Side-chain swaps in a minibinder against ribosomal protein bL12

The target was the large ribosomal subunit protein bL12 from Picosynechococcus sp., part of the ribosomal stalk that recruits translation factors. Its site had two parts: a largely hydrophobic surface on the N-terminal helices, and a lysine-rich surface on the C-terminal domain.

Target sequence: MSATTDEILEKLQSLTLLEAAELVKQIEETFGVSAAAPVGGMVMAAPGAAAAEEVEEKTEFDVILDEVPADKKIAVLKVVRGITGLGLKEAKEMVESAPKPIKEATGKEDAEAIKKQLEDAGAKASVK

The starting binder had 85 residues and four helices. Broadly, helices 3 and 4 faced the hydrophobic surface, helix 2 faced the lysine-rich one, and helix 1 reached both.

Starting sequence: MSFIERQLRRVLRRKYRAEGYSPRMARQWTDYVMGELRDKIRSIDPSLSLLERAADFYFYLRDQVGIRSPEDLVVGIAFFLEQIQ

Computed backbone of the complex, before any changes:
């Protein structure tokens, strides 16, 4: 490649970065934010179901993500995002903080299907 | 691969290494997140103004990906500008 071609590429890259810096400045001014400002992700969890009295046969089950091997975290994250609809940040936090309930108060067949999906991705999961 | 994409991948690998991932896992996380960024850019309503679209992506980078450095966010917005060309 010629030095002229490399020089043109560098100038084009510099213009894009300059435009990006100006856009970031405009975003921060327009919305009154900064990259360093603390971000409070407020997720409003639905109220939990009331505890049931003793029953011989359970009709509502919870799926607990028990353990995620380090080399399977991305595969498990994809499954968790599909099950829960969580964003990237929240799903990553859930996978990183196992053991963690990922589904509550669901039917037995749904709970077992979720457990199987998690196990197929390489996690350990339980239905309780 | 463009210079800007290479720089954004470097930002992400550095971030995941700082979170304690091995070089291999940091690369795998980076590859996955780059796909997510392309999908996010494609999902932003193209009828919105450039500022509105860039702001949507800015907040995704900051809040969902966790990029907290101003210069790293600039690299991310530069990637956005390349992708919408």
């Amino acid at each position: 490649m010629s030095a002229t071609t490399d020089e043109i590429l560098e100038k084009l890259q510099s213009l894009t970065l300059l435009e990006a810096a100006e856009l970031v400045k405009q975003i921060e001014e327009t919305f009154g934010v900064s990259a360093a400002a603390p971000v409070g992700g407020m997720v409003m969890a639905a109220p939990g179901a009331a505890a049931a009295e003793e029953v011989e046969e359970k009709t509502e089950f919870d799926v607990i993500l028990d353990e995620v091997p380090a080399d399977k975290k991305i595969a498990v994250l994809k499954v968790v995002r599909g099950i829960t609809g969580l964003g990237l940040k929240e799903a990553k936090e859930m996978v990183e903080s196992a053991p963690k309930p990922i589904k509550e108060a669901t039917g037995k067949e749904d709970a077992e299907a979720i457990k199987k999906q998690l196990e197929d991705a390489g996690a350990k999961a339980s239905v309780k | 691969m463009s210079f800007i994409e290479r720089q954004l991948r470097r930002v992400l690998r550095r971030k995941y290494r700082a979170e304690g991932y091995s070089p291999r896992m940091a690369r795998q996380w980076t590859d996955y997140v780059m796909g997510e960024l392309r999908d996010k850019i494609r999902s932003i309503d193209p009828s919105l103004s450039l500022l509105e679209r860039a702001a949507d992506f800015y907040f995704y980078l900051r809040d969902q990906v966790g990029i907290r450095s101003p210069e790293d966010l600039v690299v991310g917005i530069a990637f956005f500008l390349e992708q919408i060309q």

All structures and changes in binding described here were computed, and none was measured in a laboratory. Each variant was made from the best design so far, called the baseline, and compared with it.

The Ile77→Val variant was predicted to bind more strongly than the starting design. On binder helix 4, isoleucine had rested against the target's Ala20, Leu23 and Val24, and valine kept the same partners. Being a methylene smaller, it may have fitted this hydrophobic patch more comfortably. The variant became the baseline.

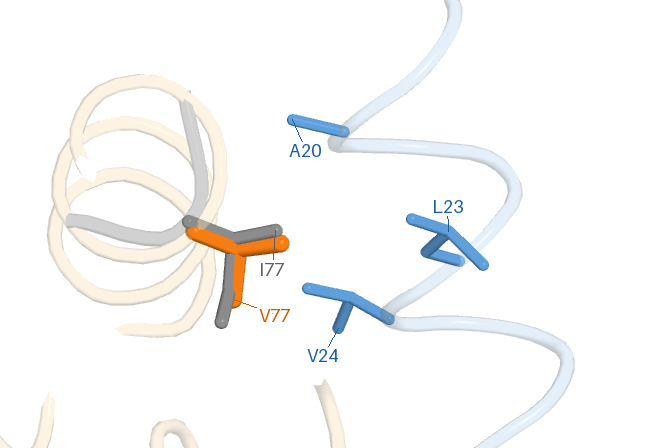
Ile77→Val, with the old side chain in gray, the new one in orange, and target residues Ala20, Leu23 and Val24 in blue. The close-ups each come from a single predicted structure, whose polar contacts are dashed; the text goes by what most predictions agree on, which may be fewer bonds.

For Gly66→Gln, modelled affinity was higher than the baseline's. Glycine, in the loop after binder helix 3, had made no lasting contact, whereas glutamine lay against the target's Lys89. Elsewhere, binder Leu81 gained target Thr16, while binder Leu51 lost target Gln26 and Ile27. A neutral polar side chain plausibly added surface beside the lysine without repelling it. The swap was kept.

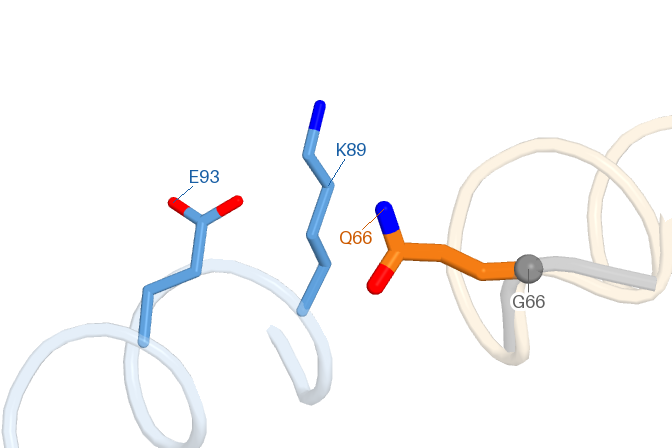
Gly66→Gln with target residues Lys89 and Glu93.

Phe59→Leu, in binder helix 3, had a neutral influence on predicted binding. The ring had touched target Ile27 and Phe31, and leucine met Val33 instead. Binder Leu51 gained contacts while binder Leu50 and Leu81 lost some, so the changes may have balanced out. The baseline stood.

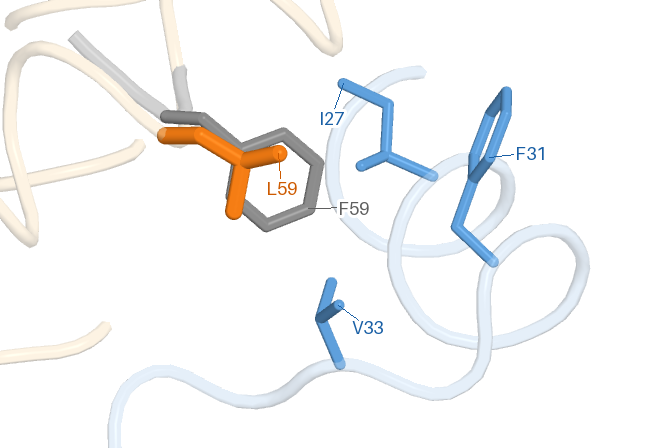
Phe59→Leu with target residues Ile27, Phe31 and Val33.

The Leu51→Arg variant was expected to bind on par with the baseline. Both side chains, early in helix 3, only grazed the target's Leu23, Gln26, Ile27 and Thr30. So loose a fit probably let the new charge stay in water. Leucine was retained.

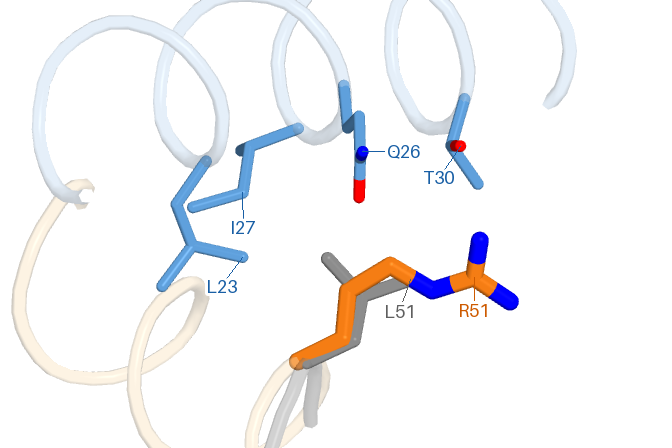
Leu51→Arg with target residues Leu23, Gln26, Ile27 and Thr30.

With Phe59→Val, computed affinity was similar to the baseline's. Valine gave up the ring's contacts with target Ile27 and Phe31 and found no steady replacement, but binder Leu51 reached target Gln26 and Ile27, and binder Tyr58 reached target Val33. Like leucine at this position, it suggested that neighbors could make up for the missing ring. The swap was not kept.

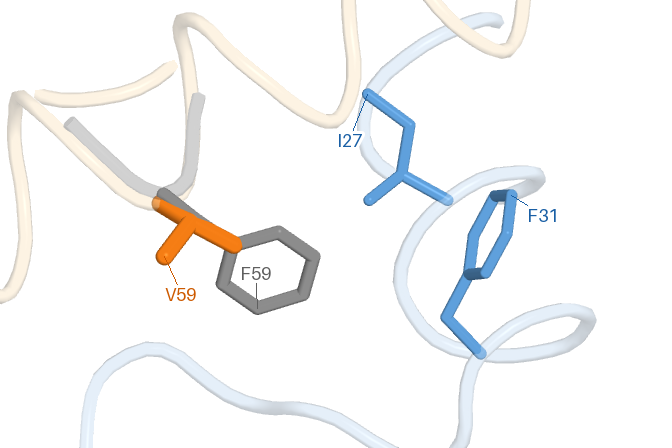
Phe59→Val with target residues Ile27 and Phe31.

Ile4→Leu, in binder helix 1, neither favored nor disfavored modelled binding. Leucine preserved the contact with target Thr16 and added Leu17. Binder Leu51 again picked up target Gln26 and Ile27, while binder Leu81 let go of target Thr16. The extra hydrophobic contact brought no evident net benefit, and isoleucine stayed.

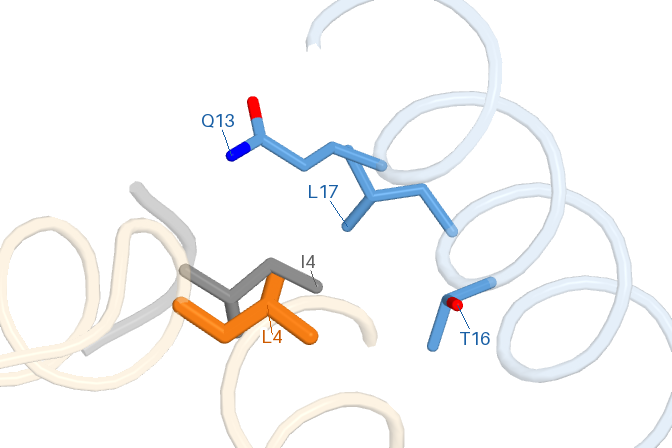
Ile4→Leu with target residues Gln13, Thr16 and Leu17.

The Ala54→Ser variant was predicted to bind far more weakly than the baseline. Either residue, on helix 3, only brushed the target's Leu23 and Ile27, so direct contacts did not explain the drop. Among more distant shifts, binder Tyr21 and Met25 lost target Lys73 and Asp71, respectively. One possibility is that a hydroxyl in hydrophobic surroundings, together with serine's lower helix propensity, unsettled the binder. The swap was discarded.

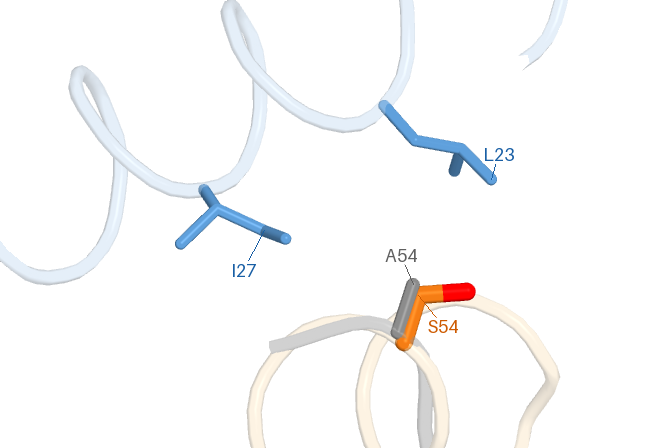
Ala54→Ser with target residues Leu23 and Ile27.

For Val65→Ile, predicted affinity was lower than the baseline's. At the end of helix 3, both residues made only glancing contact with target Leu88. Binder Tyr32, Phe59 and Gln64 actually gained contacts, which left the loss unexplained, although the larger side chain may have crowded its neighbors. Valine remained.

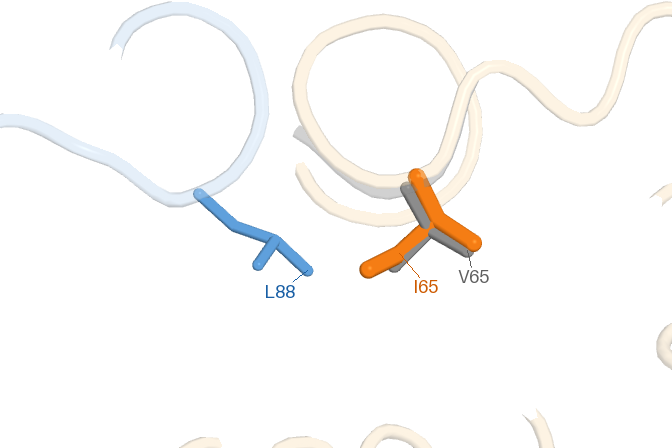
Val65→Ile with target residue Leu88.

Met1→Ser, at the binder's N-terminus, favored predicted binding. Neither residue had a steady contact with the target. Binder Leu51 regained target Gln26 and Ile27, but that had also happened in neutral variants, so the contacts offered no convincing cause. Ser1 joined Val77 and Gln66 in the baseline.

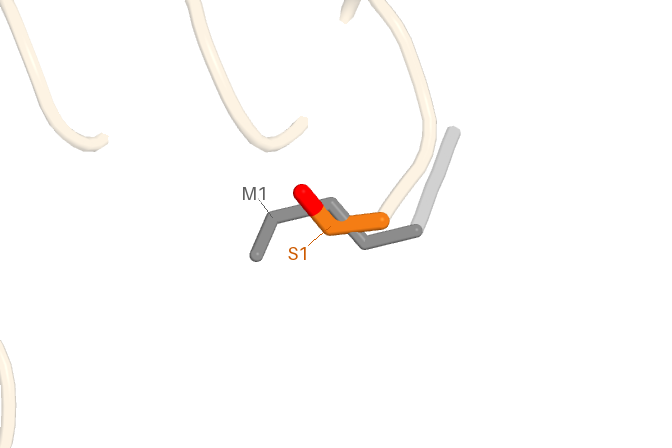
Met1→Ser, with no target residue near enough to be drawn.

The Gln28→Arg variant was expected to bind about as well as this new baseline. On helix 2, glutamine had skimmed target Ile74, while arginine formed a hydrogen bond to the backbone of target Asp71. A surface hydrogen bond competes with water and restrains a flexible side chain, which may be why it earned nothing. The swap was not carried forward.

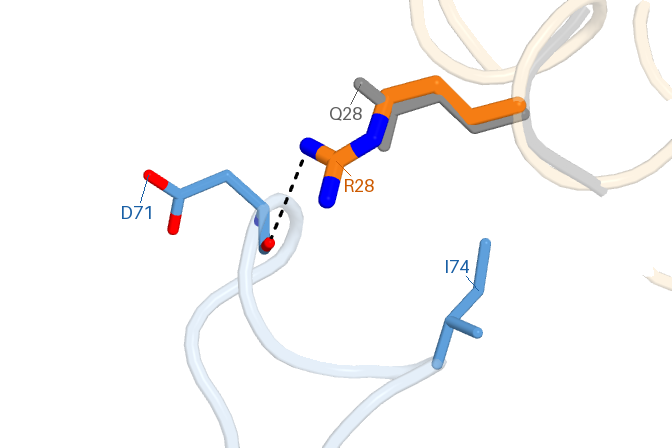
Gln28→Arg with target residues Asp71 and Ile74.

With Glu36→Asp, modelled affinity stayed close to the baseline's. The shorter acid on helix 2 preserved the salt bridge to target Arg81, suggesting that this pairing could accommodate either length. Around target Lys92, binder Tyr21 made contact and binder Lys15 was no longer close. Glutamate was retained.

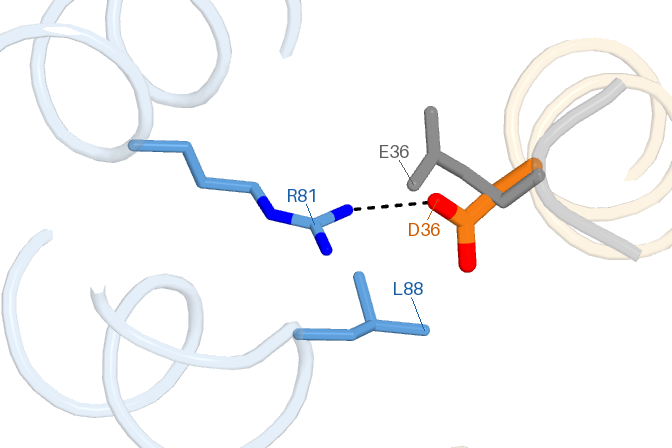
Glu36→Asp with target residues Arg81 and Leu88.

Gln66→Lys strongly disfavored computed binding. The binder's loop residue still lay against target Lys89, and no contacts changed elsewhere. The likeliest reading was electrostatic: glutamine had supplied a neutral surface, whereas lysine set one positive side chain beside another. Gln66 stayed.

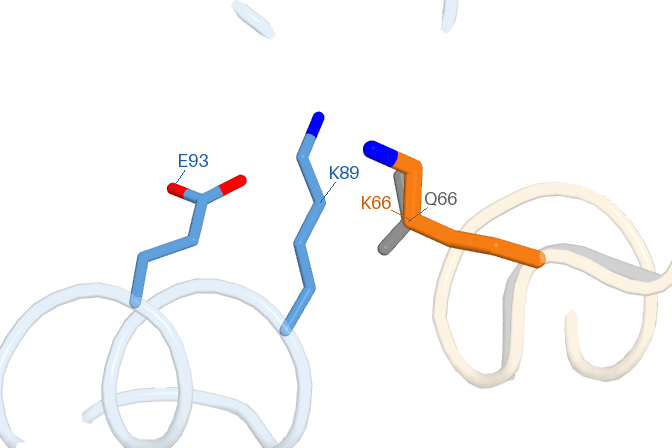
Gln66→Lys with target residues Lys89 and Glu93.

The Tyr16→Glu variant was predicted to bind much more weakly than the baseline. The tyrosine on helix 1 had leaned against target Lys92, and glutamate replaced that packing with a salt bridge. Binder Met25 also lost target Asp71, while binder Tyr32 gained target Leu88. Lysine has a long hydrocarbon stem, and covering it with a ring was apparently worth more here than pairing with its charge. The swap was rejected.

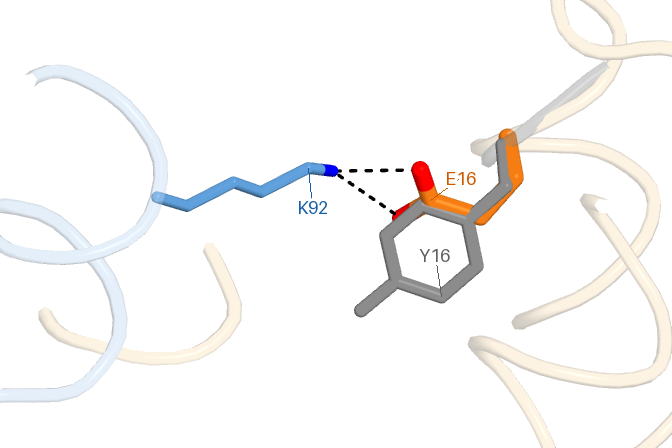
Tyr16→Glu with target residue Lys92.

For Trp29→Tyr, computed affinity was far below the baseline's. The tryptophan on helix 2 had spanned target Ile74, Leu77 and Lys92. Tyrosine lost Leu77 while adding a hydrogen bond to target Glu96, and nearby contacts rearranged, with binder Met25 again leaving target Asp71. The smaller ring probably could not fill the space the indole had occupied. Tryptophan remained.

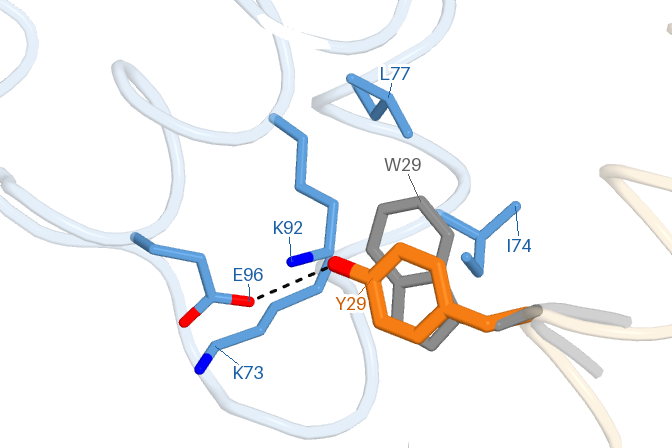
Trp29→Tyr with target residues Lys73, Ile74, Leu77, Lys92 and Glu96.

Leu8→Phe, in helix 1, made no appreciable difference to predicted binding. Neither side chain engaged the target steadily, and the other contacts held. The binder seemed to absorb the extra bulk without passing it on to the interface. The baseline was unchanged.

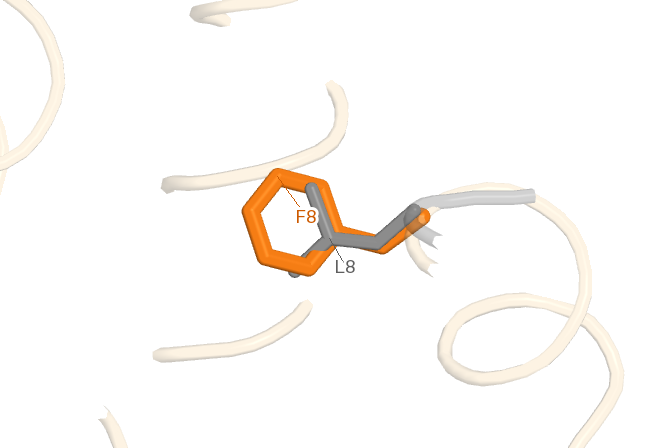
Leu8→Phe, with no target residue close enough to show.

The Tyr58→Arg variant was expected to bind on par with the baseline. Tyrosine on helix 3 had contacted target Val24, Ile27 and Glu28 and hydrogen-bonded to Glu28, yet arginine only grazed the last two. Binder Phe59 and Ala78 also lost contacts, while binder Tyr32 gained target Leu88. The contacts did not explain this tolerance, though attraction between arginine and the acidic Glu28 may have compensated. Tyrosine was kept.

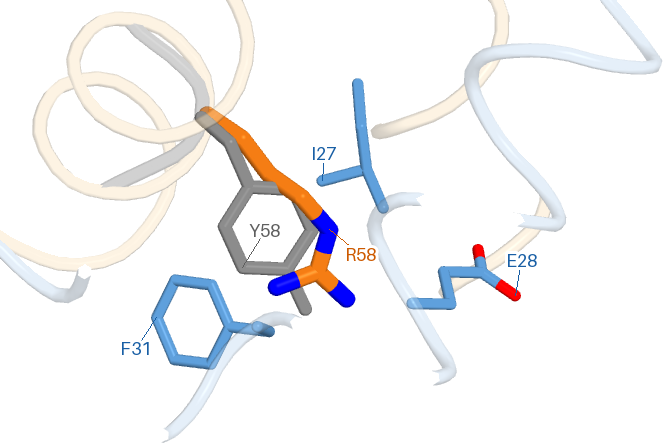
Tyr58→Arg, with the old binder laid onto the new pose, beside target residues Ile27, Glu28 and Phe31.

With Gln64→Met, modelled affinity was much lower than the baseline's. Glutamine, late in helix 3, had hydrogen-bonded to the backbone of target Leu88 and Lys89. Methionine rested against target Gly87 and Lys89 but lacked the amide needed for those bonds. It probably covered polar backbone groups without satisfying them, and the swap was dropped.

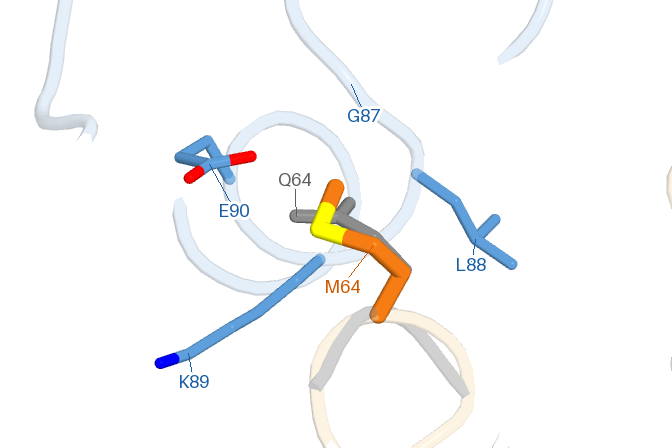
Gln64→Met with target residues Gly87, Leu88, Lys89 and Glu90.

Met25→Arg, in helix 2, disfavored predicted binding. Arginine kept methionine's contacts with target Ala70 and Asp71 and added a hydrogen bond to the Ala70 backbone, so lost contacts could not account for the result. Partly burying a positive charge near a lysine-rich surface may have cost more than the bond returned. Methionine stayed.

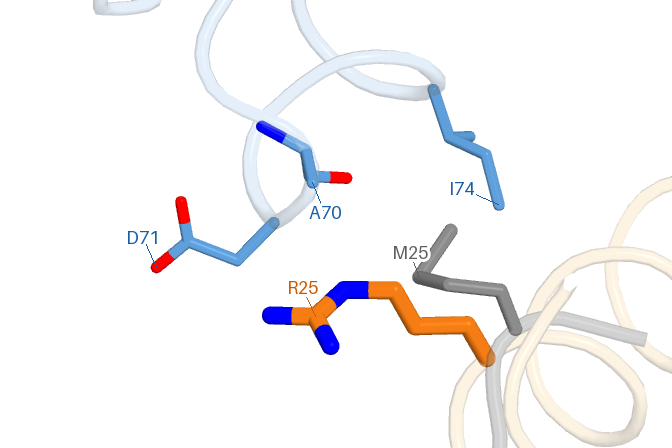
Met25→Arg with target residues Ala70, Asp71 and Ile74.

The best design overall was Met1→Ser/Gly66→Gln/Ile77→Val. It was predicted to bind far better than the starting design, and its interface was modelled with confidence.

Final sequence: SSFIERQLRRVLRRKYRAEGYSPRMARQWTDYVMGELRDKIRSIDPSLSLLERAADFYFYLRDQVQIRSPEDLVVGVAFFLEQIQ

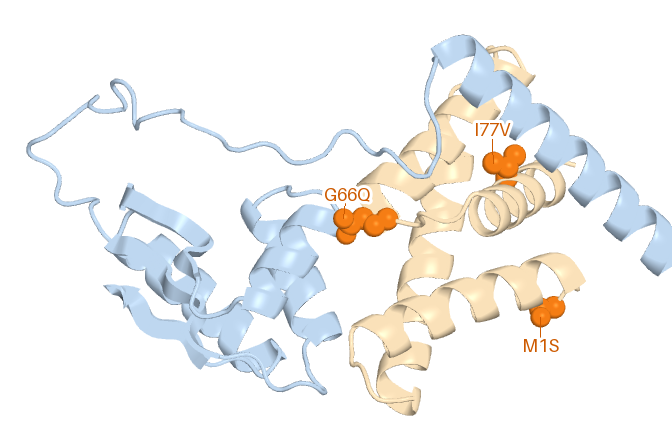
The final complex, with the target in pale blue, the binder in pale orange, and the side chains that differ from the start as orange spheres.

On the target's lysine-rich surface, the predictions favored aromatic packing and well-placed neutral amides. The clearest supports were binder Trp29 across target Ile74, Leu77 and Lys92, binder Tyr16 against target Lys92, binder Gln64 bonded to the backbone of target Leu88 and Lys89, and binder Gln66 beside target Lys89. Methionine was preferred to arginine at binder position 25, and either acid served at position 36 opposite target Arg81.

On the hydrophobic surface, the predictions favored small nonpolar side chains at binder positions 77 and 54, valine and alanine respectively, while positions 4, 51, 58 and 59 tolerated the swaps tried. Binder Tyr21, Tyr32, Val74 and Leu81 also lined the interface but were never varied, and serine was preferred at position 1 for no clear reason. The changes to avoid were a hydroxyl at binder position 54, extra bulk at 65, positive charge at 25 or 66, and loss of the amide at 64. The predictions likewise argued against trading the packing of Tyr16 or Trp29 for a new salt bridge or hydrogen bond.